Student: The target is a (2Fe-2S) ferredoxin domain-containing protein from Dielma fastidiosa, possibly a single domain of it: MVTIEICIGSSCFVKGSNEVVELLKNYIAEHHLEEKVQLKGAFCMGQCTKGLGIKVNGKILEGATLYNVVDLLEPELKELL

The starting binder is an antibody Fv: VH: QVQLVQSGAEVKKPGSSVKVSCKASGGSISTYPTSWVRQAPGQGLEWMGWIFLLFDMTNYAQKFQGRVIITADESSNTAYMELNSLKSEDTAVYYCAKMGKLSESEEDYGFYATFDIWGQGTMVTVSS VL: DIVLTQTPLSLPVSLGDQASISCRSSQSLVDSNGYTYLHWYLQKPGQSPKLLIYKVSNRASGVPDRFSGSGSGTDFTLKISRVEAEDLGVYFCSQALQMESLTFGAGTKLELK

Predicted starting complex, target first:
């Protein structure tokens, strides 16, 4: 089970966190990962000044954006694909 | 254009519960937060909580934690607010409100957590 | 919780007057990206509130340009250059800096003398 946490704060919303969640839900469904990957919101993920607040199993994804998030996640999901 | 239509007025006794519905049309409730805000007669606005199905999250104001339950049903496109252990000071108009984007054409993603669409309000009167 | 203090609580006016309403926050409403999450709502008599101004100074769709918002950090002002009958009602400021604890000011009732 891989847990992906996405920041639910006003500063992250203006950076597109809701669009990232939609993108990742579609990615999970397309690759049949619903039973292997948990996607959820979280408050207080620290400073998101360099990108969206996203964690994979507690590890911060540095520099995440709507345009690179899948590329950043794929190494973390490699064993499940 | 999202529209929100709430259930009708209710009269309740102290100690009972009330469940108010908020049916949305013109957009899916799963894609934006829905807040509940109340207003006692002649008083200001008081935020109670929101539900945001996209993030699988519900959040409550500390004052209402333990008494309020906010839920939503995607199939009926309806949000609900249940307030338990009612007291006379819970007499108020209860509003649901969509939180959301300010413009579809803005270059940033446009979500500044405004209450941009409001239901018509539901009067809940708590009296002996 | 972030406390918003509105002054005055009641503002009697004549039609055509300039009106000014203050909202002061207990802490800065600016996030790490430089956005300021201070919004204004108008509740006309017998109606639900409606969004008037977002992010301090941006008028919502359909709001006349006689409404203007200004301010920074903790101090914010809503001005109406010439009050019309349709502007009467209660004005609320709100903050959305903290999604976990949204708050409103107590309201300013704009009413005829």
């Amino acid at each position: 089970m891989v847990t992906i946490e996405i920041c639910i704060g006003s500063s992250c919303f203006v950076k597109g966190s809701n669009e990232v969640v939609e993108l990742l839900k579609n990615y999970i469904a397309e690759h049949h990962l619903e039973e292997k990957v948990q996607l959820k919101g979280a408050f207080c993920m620290g400073q998101c000044t360099k990108g969206l607040g996203i964690k994979v199993n507690g590890k911060i994804l540095e520099g995440a954006t709507l345009y690179n998030v899948v590329d950043l996640l794929e190494p973390e999901l490699k064993e499940l694909l | 254009q999202v529209q929100l239509v709430q259930s009708g007025a209710e009269v309740k006794k102290p100690g009972s519960s009330v469940k108010v519905s908020c049916k949305a049309s013109g957009g899916s409730i799963s894609t934006y937060p829905t807040s509940w805000v109340r207003q006692a007669p002649g008083q200001g606005l008081e935020w109670m909580g929101w539900i945001f199905l996209l993030f699988d999250m519900t959040n409550y104001a500390q004052k209402f934690q333990g008494r309020v339950i906010i839920t939503a049903d995607e199939s009926s496109n309806t949000a609900y607010m249940e307030l338990n252990s009612l007291k006379s000071e819970d007499t108020a108009v209860y509003y649901c409100a969509k939180m959301g984007k300010l413009s579809e054409s803005e270059e940033d993603y446009g979500f500044y957590a405004t209450f941009d669409i409001w239901g018509q309000g539901t009067m809940v009167t708590v009296s002996s | 919780d972030i406390v918003l203090t509105q002054t005055p609580l009641s503002l009697p006016v004549s039609l055509g007057d300039q009106a000014s309403i203050s909202c002061r926050s207990s802490q800065s409403l600016v996030d790490s990206n430089g956005y300021t999450y201070l919004h204004w709502y108008l509740q006309k008599p017998g109606q639900s509130p409606k969004l008037l101004i977002y992010k301090v100074s941006n008028r919502a769709s359909g709001v006349p340009d006689r409404f203007s918002g200004s301010g920074s950090g903790t101090d914010f002002t809503l001005k109406i250059s010439r009050v019309e009958a349709e502007d009467l009602g209660v004005y609320f400021c709100s903050q959305a800096l903290q999604m976990e604890s949204l708050t409103f000011g107590a309201g300013t009732k704009l009413e005829l003398k």

Where do they meet?

Tutor: Every structure and outcome here is a computational estimate, and none is measured. H: and L: mark the binder's heavy and light chains, numbered sequentially rather than by an antibody scheme; target residues have no prefix.

CDR-H2 covers a hydrophobic surface that includes Ile8, Phe13, Val21 and Phe43. CDR-H3 lies along Phe13 to Glu19 and reaches Leu66, while the light chain gathers around Ser10 and Ser11. Each candidate is made from, and compared with, the best design so far, called the template.

Student: H:Tyr109 in CDR-H3 rests against Val14, Lys15, Gly16, Glu19 and Leu66. Tell me whether the H:p.Tyr109Thr candidate is predicted to gain or lose affinity.

Tutor: It loses predicted affinity. Its placement is too uncertain to read contacts from, but threonine may be too short and polar to cover that patch.

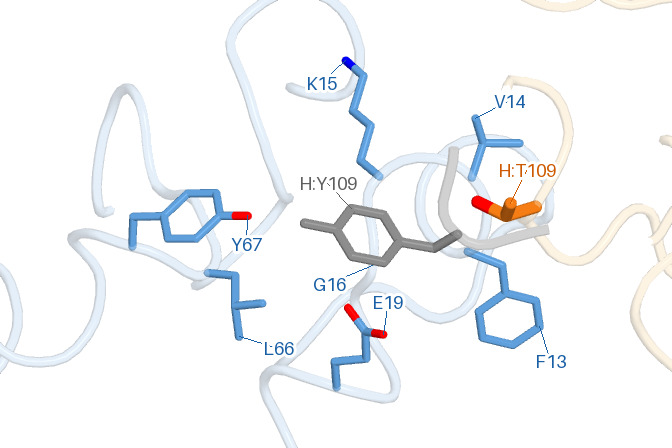
H:p.Tyr109Thr is shown with the old side chain gray, the new one orange, and target residues including Val14, Lys15 and Leu66 blue. In every panel, a dashed line is a polar contact in that particular model; a bond that most other predictions lack is treated as absent in the text.

Student: H:Thr31 grazes Glu22, and H:Met57 contacts Ile8, Gly41 and Phe43. L:Tyr37 hydrogen-bonds to the Ser10 backbone, and L:Met99 lies on Gly9 and Phe13. Is H:p.Thr31Met + H:p.Met57Tyr + L:p.Tyr37Ser + L:p.Met99Arg expected to bind worse?

Tutor: Yes, far worse, and no reliable arrangement emerges. Replacing flexible, nonpolar methionines with a ring and a charge could disrupt packing, though no single substitution can be blamed.

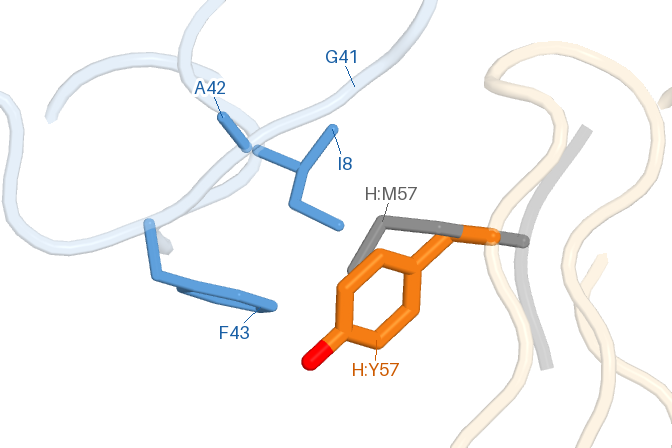
H:p.Met57Tyr is shown with Ile8, Gly41, Ala42 and Phe43.

Student: H:Asn59 in CDR-H2 touches Phe43. In predicted binding, is H:p.Asn59Trp an improvement or a regression?

Tutor: Neither; it performs on par, so the template stays. Tryptophan also touches Phe43, as L:Met99 now does, but the larger ring apparently adds little by itself.

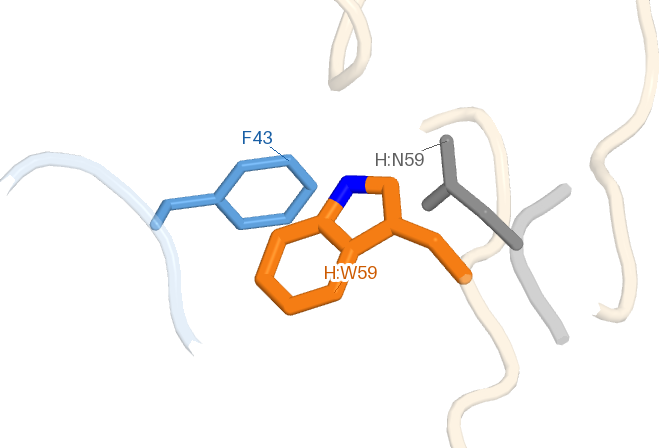
H:p.Asn59Trp is shown beside Phe43.

Student: In CDR-L1, L:Asp31 contacts Ser11 and L:Ser32 skims Thr49. In CDR-L3, the L:Ala96 backbone hydrogen-bonds to Ser10, and L:Met99 meets Gly9 and Phe13. Does L:p.Asp31Gln + L:p.Ser32Asn + L:p.Ala96Gln + L:p.Met99Gln improve modelled binding, or is it a liability?

Tutor: It's a predicted liability, with no dependable structure. Crowding near Ser10 or added polarity beside Phe13 might be responsible.

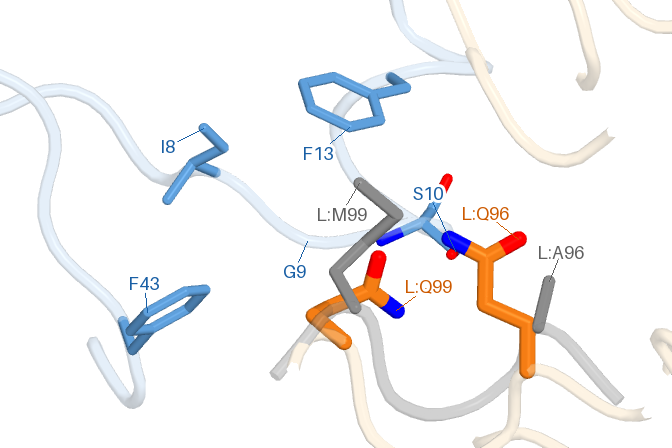
L:p.Met99Gln + L:p.Ala96Gln is overlaid on the template's pose near Gly9, Ser10 and Phe13.

Student: H:Asn59 touches Phe43, H:Lys101 forms a salt bridge with Glu19, and H:Phe111 and H:Tyr112 meet Phe13 and Val14 respectively. Is the binder predicted to be worse after H:p.Asn59Asp + H:p.Lys101Leu + H:p.Phe111Tyr + H:p.Tyr112Asn?

Tutor: Yes, it is expected to bind worse. The new contacts are uncertain. Leucine cannot form the salt bridge and asparagine lacks tyrosine's ring, but these possible costs aren't separated from the other changes.

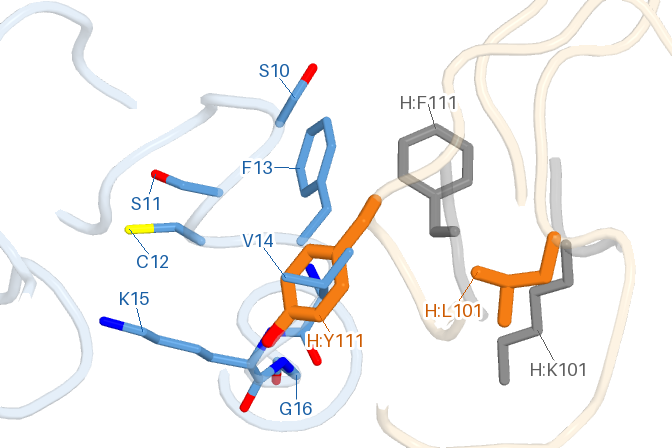
H:p.Phe111Tyr + H:p.Lys101Leu is overlaid on the template's pose beside Ser10 through Gly16.

Student: H:Ala113 in CDR-H3 scarcely reaches Ser10, and H:Asn59 still sits on Phe43. Is H:p.Asn59Trp + H:p.Ala113Val computed to bind worse than the template?

Tutor: No, better, and it becomes the template. Tryptophan keeps the Phe43 contact, and valine settles against Ser10. Since the tryptophan alone is neutral, valine probably makes the difference by filling a small gap, though the two may cooperate.

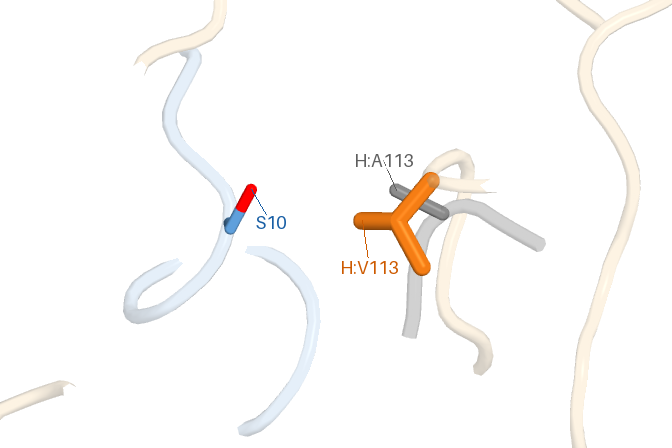
H:p.Ala113Val is shown beside Ser10.

Student: In this template, H:Leu54 of CDR-H2 lies on Asn18, Val21 and Glu22, its backbone hydrogen-bonded to Lys25. H:Asp56 brushes Leu39 and Lys40, and H:Lys101 has no consistent partner. L:Asn33 hydrogen-bonds to the Ser11 backbone and touches Val14. Does H:p.Leu54Asn + H:p.Asp56Gln + H:p.Lys101Arg + L:p.Asn33Asp gain or lose predicted affinity?

Tutor: It gains predicted affinity, and all four substitutions enter the template. H:Asn54 hydrogen-bonds to Asn18, Glu22 and Lys25 while still touching Val21, so a small amide seems to suit this polar helix face. H:Gln56 only skims Leu39, H:Arg101 finds no lasting contact, and L:Asp33 rests on Ser11, which L:Asp31 leaves. H:Thr31 and H:Phe52 also engage Asn18. This candidate alone cannot divide the credit.

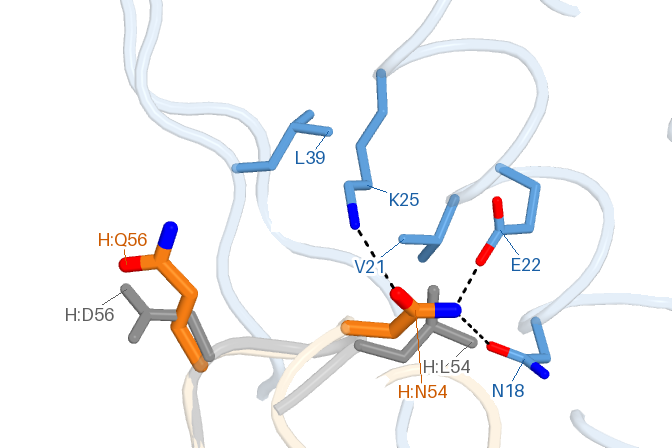
H:p.Leu54Asn + H:p.Asp56Gln is shown with Asn18, Val21, Glu22, Lys25 and Leu39.

Student: H:Gly110 in CDR-H3 lightly touches Phe13, Val14 and Glu19. Is H:p.Gly110Gln expected to bind worse?

Tutor: Yes, far worse. Glutamine lies against Phe13 and Val14, but neighbouring H:Tyr109 loses Lys15 and Leu66. The loop may need glycine's small size or backbone freedom to seat properly.

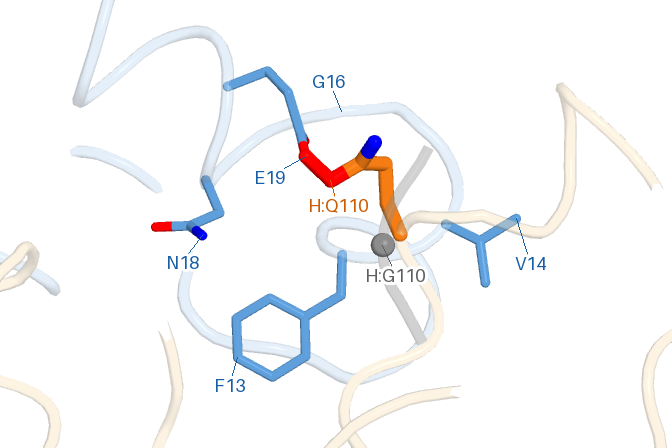
H:p.Gly110Gln is shown with Phe13, Val14 and Glu19.

Student: Take that glycine together with L:Met99, which covers Gly9 and Phe13. Is H:p.Gly110Met + L:p.Met99Ser a predicted improvement or a regression?

Tutor: A large regression, with the binder docked differently. H:Met110 just grazes Ser10, while L:Ser99 hydrogen-bonds to the Gly41 backbone and touches Phe43. That fits a need for glycine, although the lost light-chain methionine could also matter.

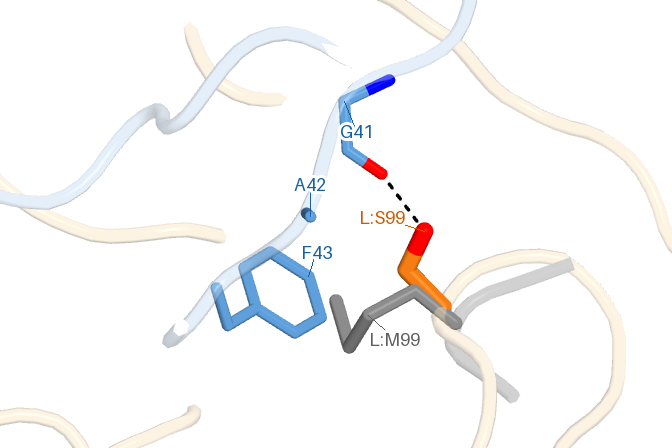
L:p.Met99Ser is shown near Gly41, Ala42 and Phe43, with the old binder overlaid on the new pose.

Student: H:Asn54 hydrogen-bonds to Asn18, Glu22 and Lys25, and H:Tyr109 contacts Lys15, Gly16, Glu19 and Leu66. Does H:p.Asn54Trp + H:p.Tyr109Gln improve modelled binding, or is it a liability?

Tutor: It's a major predicted liability. Tryptophan leans on Val21, Glu22 and Lys25 without those hydrogen bonds, glutamine holds nothing steadily, and H:Phe52 leaves Ile8 and Phe13. New hydrogen bonds from H:Gln56 to Gln38 and from L:Asp31 to Ser11 apparently cannot compensate.

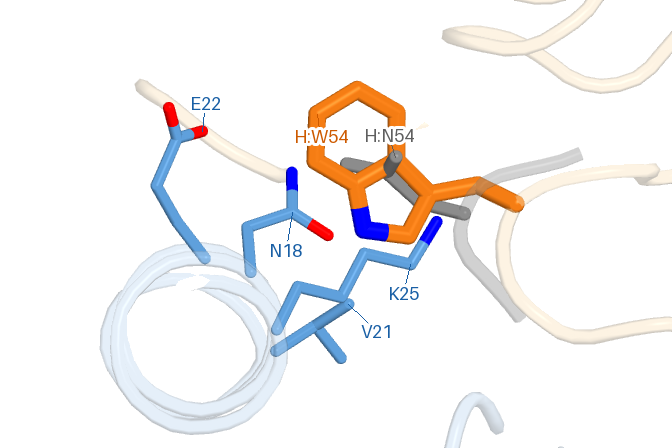
H:p.Asn54Trp is shown with Asn18, Val21, Glu22 and Lys25.

Student: H:Phe52 sits against Ile8, Phe13 and Asn18, near the bonds H:Asn54 makes to the helix. Is the binder predicted to be worse after H:p.Phe52Arg + H:p.Asn54Tyr?

Tutor: Yes, much worse, and its position cannot be trusted. A charge on the hydrophobic surface and a bulky ring in place of the amide are both plausible causes.

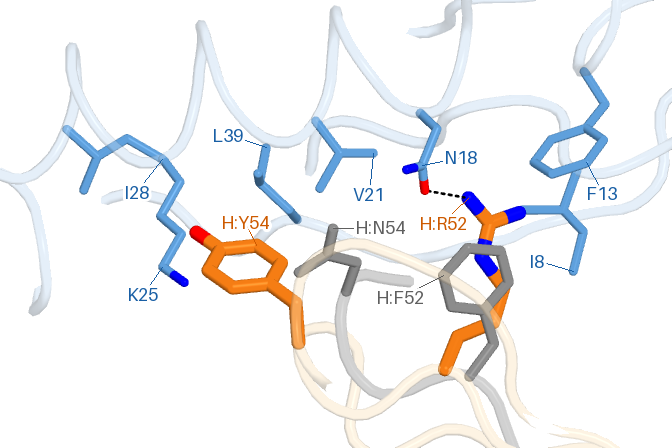
H:p.Asn54Tyr + H:p.Phe52Arg is shown with Ile8, Phe13, Asn18, Val21 and Lys25.

Student: L:Asp33 in CDR-L1 touches Ser11. Is the reversion L:p.Asp33Asn computed to bind worse than the template?

Tutor: Yes, worse. Asparagine regains its bond to the Ser11 backbone, but H:Phe52 and H:Asn54 lose Asn18, and H:Tyr112 loses Phe13. This suggests aspartate contributes to the earlier gain. Its charge might complement nearby Lys15, though the contacts don't establish that.

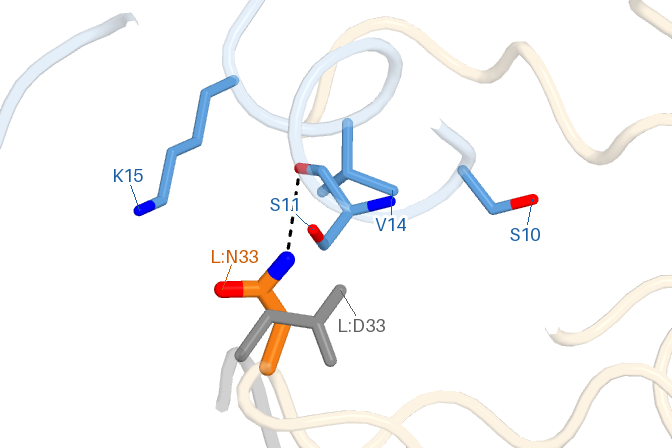
L:p.Asp33Asn is shown with Ser10, Ser11, Val14 and Lys15.

Student: The backbone of H:Thr31 in CDR-H1 hydrogen-bonds to Asn18, and L:Met99 lies on Gly9 and Phe13. Tell me whether H:p.Thr31Val + L:p.Met99Ser gains or loses predicted affinity.

Tutor: It is predicted to lose a great deal. Valine keeps the backbone bond, serine trades methionine's packing for a hydrogen bond to the Ile8 backbone, and H:Tyr112 loses Phe13 and Glu19. Every candidate replacing L:Met99 so far fares worse, making it the likelier culprit, but none changes it alone.

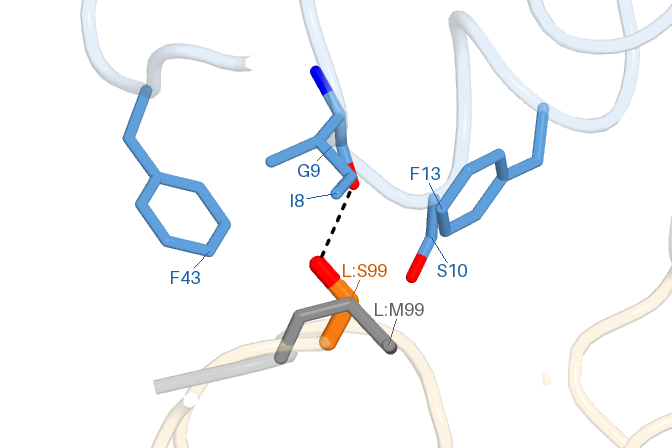
L:p.Met99Ser is shown with Ile8, Gly9 and Phe13.

Student: H:Tyr112 contacts Phe13 and hydrogen-bonds to Asn18 and Glu19, while H:Val113 touches Ser10 and Phe13. Is H:p.Tyr112Ala + H:p.Val113Ala expected to bind worse?

Tutor: Yes, far worse. H:Ala112 has no stable contact, and H:Ala113 hardly reaches Ser10. H:Phe111 picks up Phe13, but H:Asn54 loses its bond to Asn18 and H:Tyr109 leaves Leu66. Trimming both side chains probably hollows out the interface.

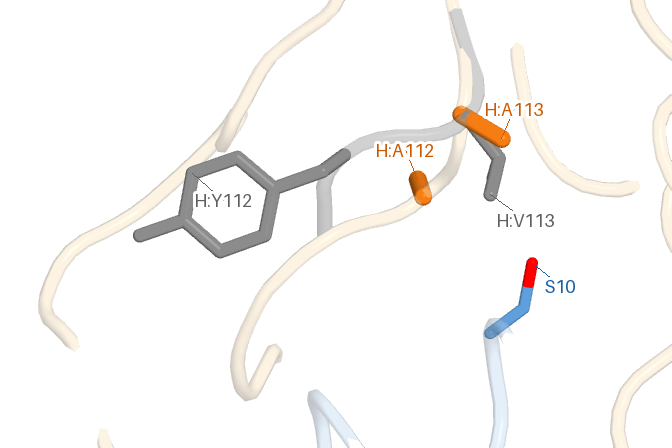
H:p.Tyr112Ala + H:p.Val113Ala is shown near Ser10, with the old binder overlaid on the new pose.

Student: H:Tyr109 lies against Lys15, Gly16, Glu19 and Leu66. In predicted binding, is H:p.Tyr109Leu an improvement or a regression?

Tutor: An improvement, and it becomes the template. Leucine nestles against Lys15, Leu66 and Tyr67. Backbone-to-backbone hydrogen bonds now join H:Leu109 and H:Gly110 to Val14, and H:Phe111 to Phe13, although H:Phe52 loses Ile8 and H:Tyr112 loses Phe13 and its bond to Asn18. Leucine may supply hydrophobic bulk that threonine and glutamine lack, while letting the loop approach more closely than tyrosine does.

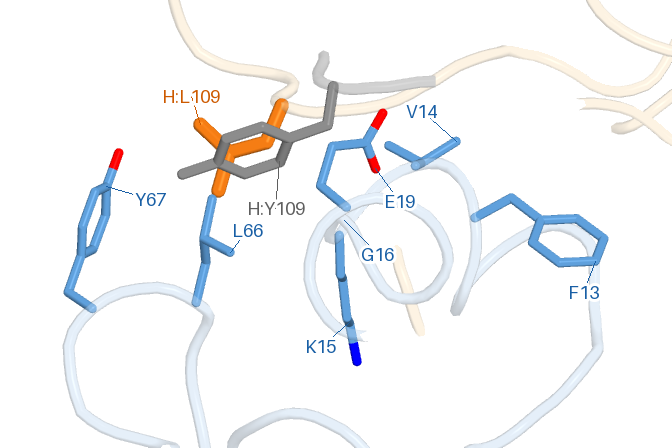
H:p.Tyr109Leu is shown with Val14, Lys15, Leu66 and Tyr67.

Student: Which design is best overall?

Tutor: The one carrying H:p.Leu54Asn + H:p.Asp56Gln + H:p.Asn59Trp + H:p.Lys101Arg + H:p.Tyr109Leu + H:p.Ala113Val + L:p.Asn33Asp. It is predicted to bind far better than the start, with a confidently modelled interface: VH: QVQLVQSGAEVKKPGSSVKVSCKASGGSISTYPTSWVRQAPGQGLEWMGWIFLNFQMTWYAQKFQGRVIITADESSNTAYMELNSLKSEDTAVYYCAKMGRLSESEEDLGFYVTFDIWGQGTMVTVSS VL: DIVLTQTPLSLPVSLGDQASISCRSSQSLVDSDGYTYLHWYLQKPGQSPKLLIYKVSNRASGVPDRFSGSGSGTDFTLKISRVEAEDLGVYFCSQALQMESLTFGAGTKLELK

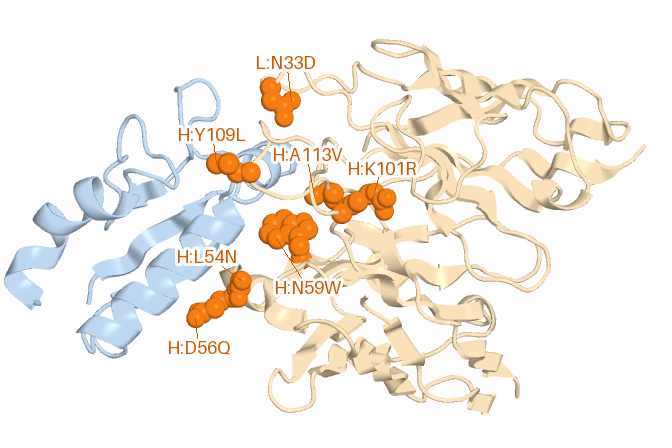
The whole final complex is shown with the target pale blue, the binder pale orange, and side chains that differ from the start as orange spheres.

Student: What does this target want from a binder?

Tutor: The predictions favor nonpolar cover over Ile8, Phe13 and Phe43, supplied by H:Trp50, H:Phe52, H:Phe55, H:Met57, H:Phe111 and L:Met99, though none of these is tested alone. Around that core they favor small polar residues: H:Asn54 facing Asn18, Glu22 and Lys25, and L:Asp33 beside Ser11. In CDR-H3 they favor hydrophobic H:Leu109 and unencumbered H:Gly110, with the loop's backbone paired to Phe13 and Val14, and enough bulk at H:Tyr112 and H:Val113.

They disfavor long side chains in place of H:Gly110 and a short polar one in place of H:Leu109. Judging only from combined substitutions, they also disfavor large rings in place of H:Asn54, and polar or charged replacements for H:Phe52 and L:Met99.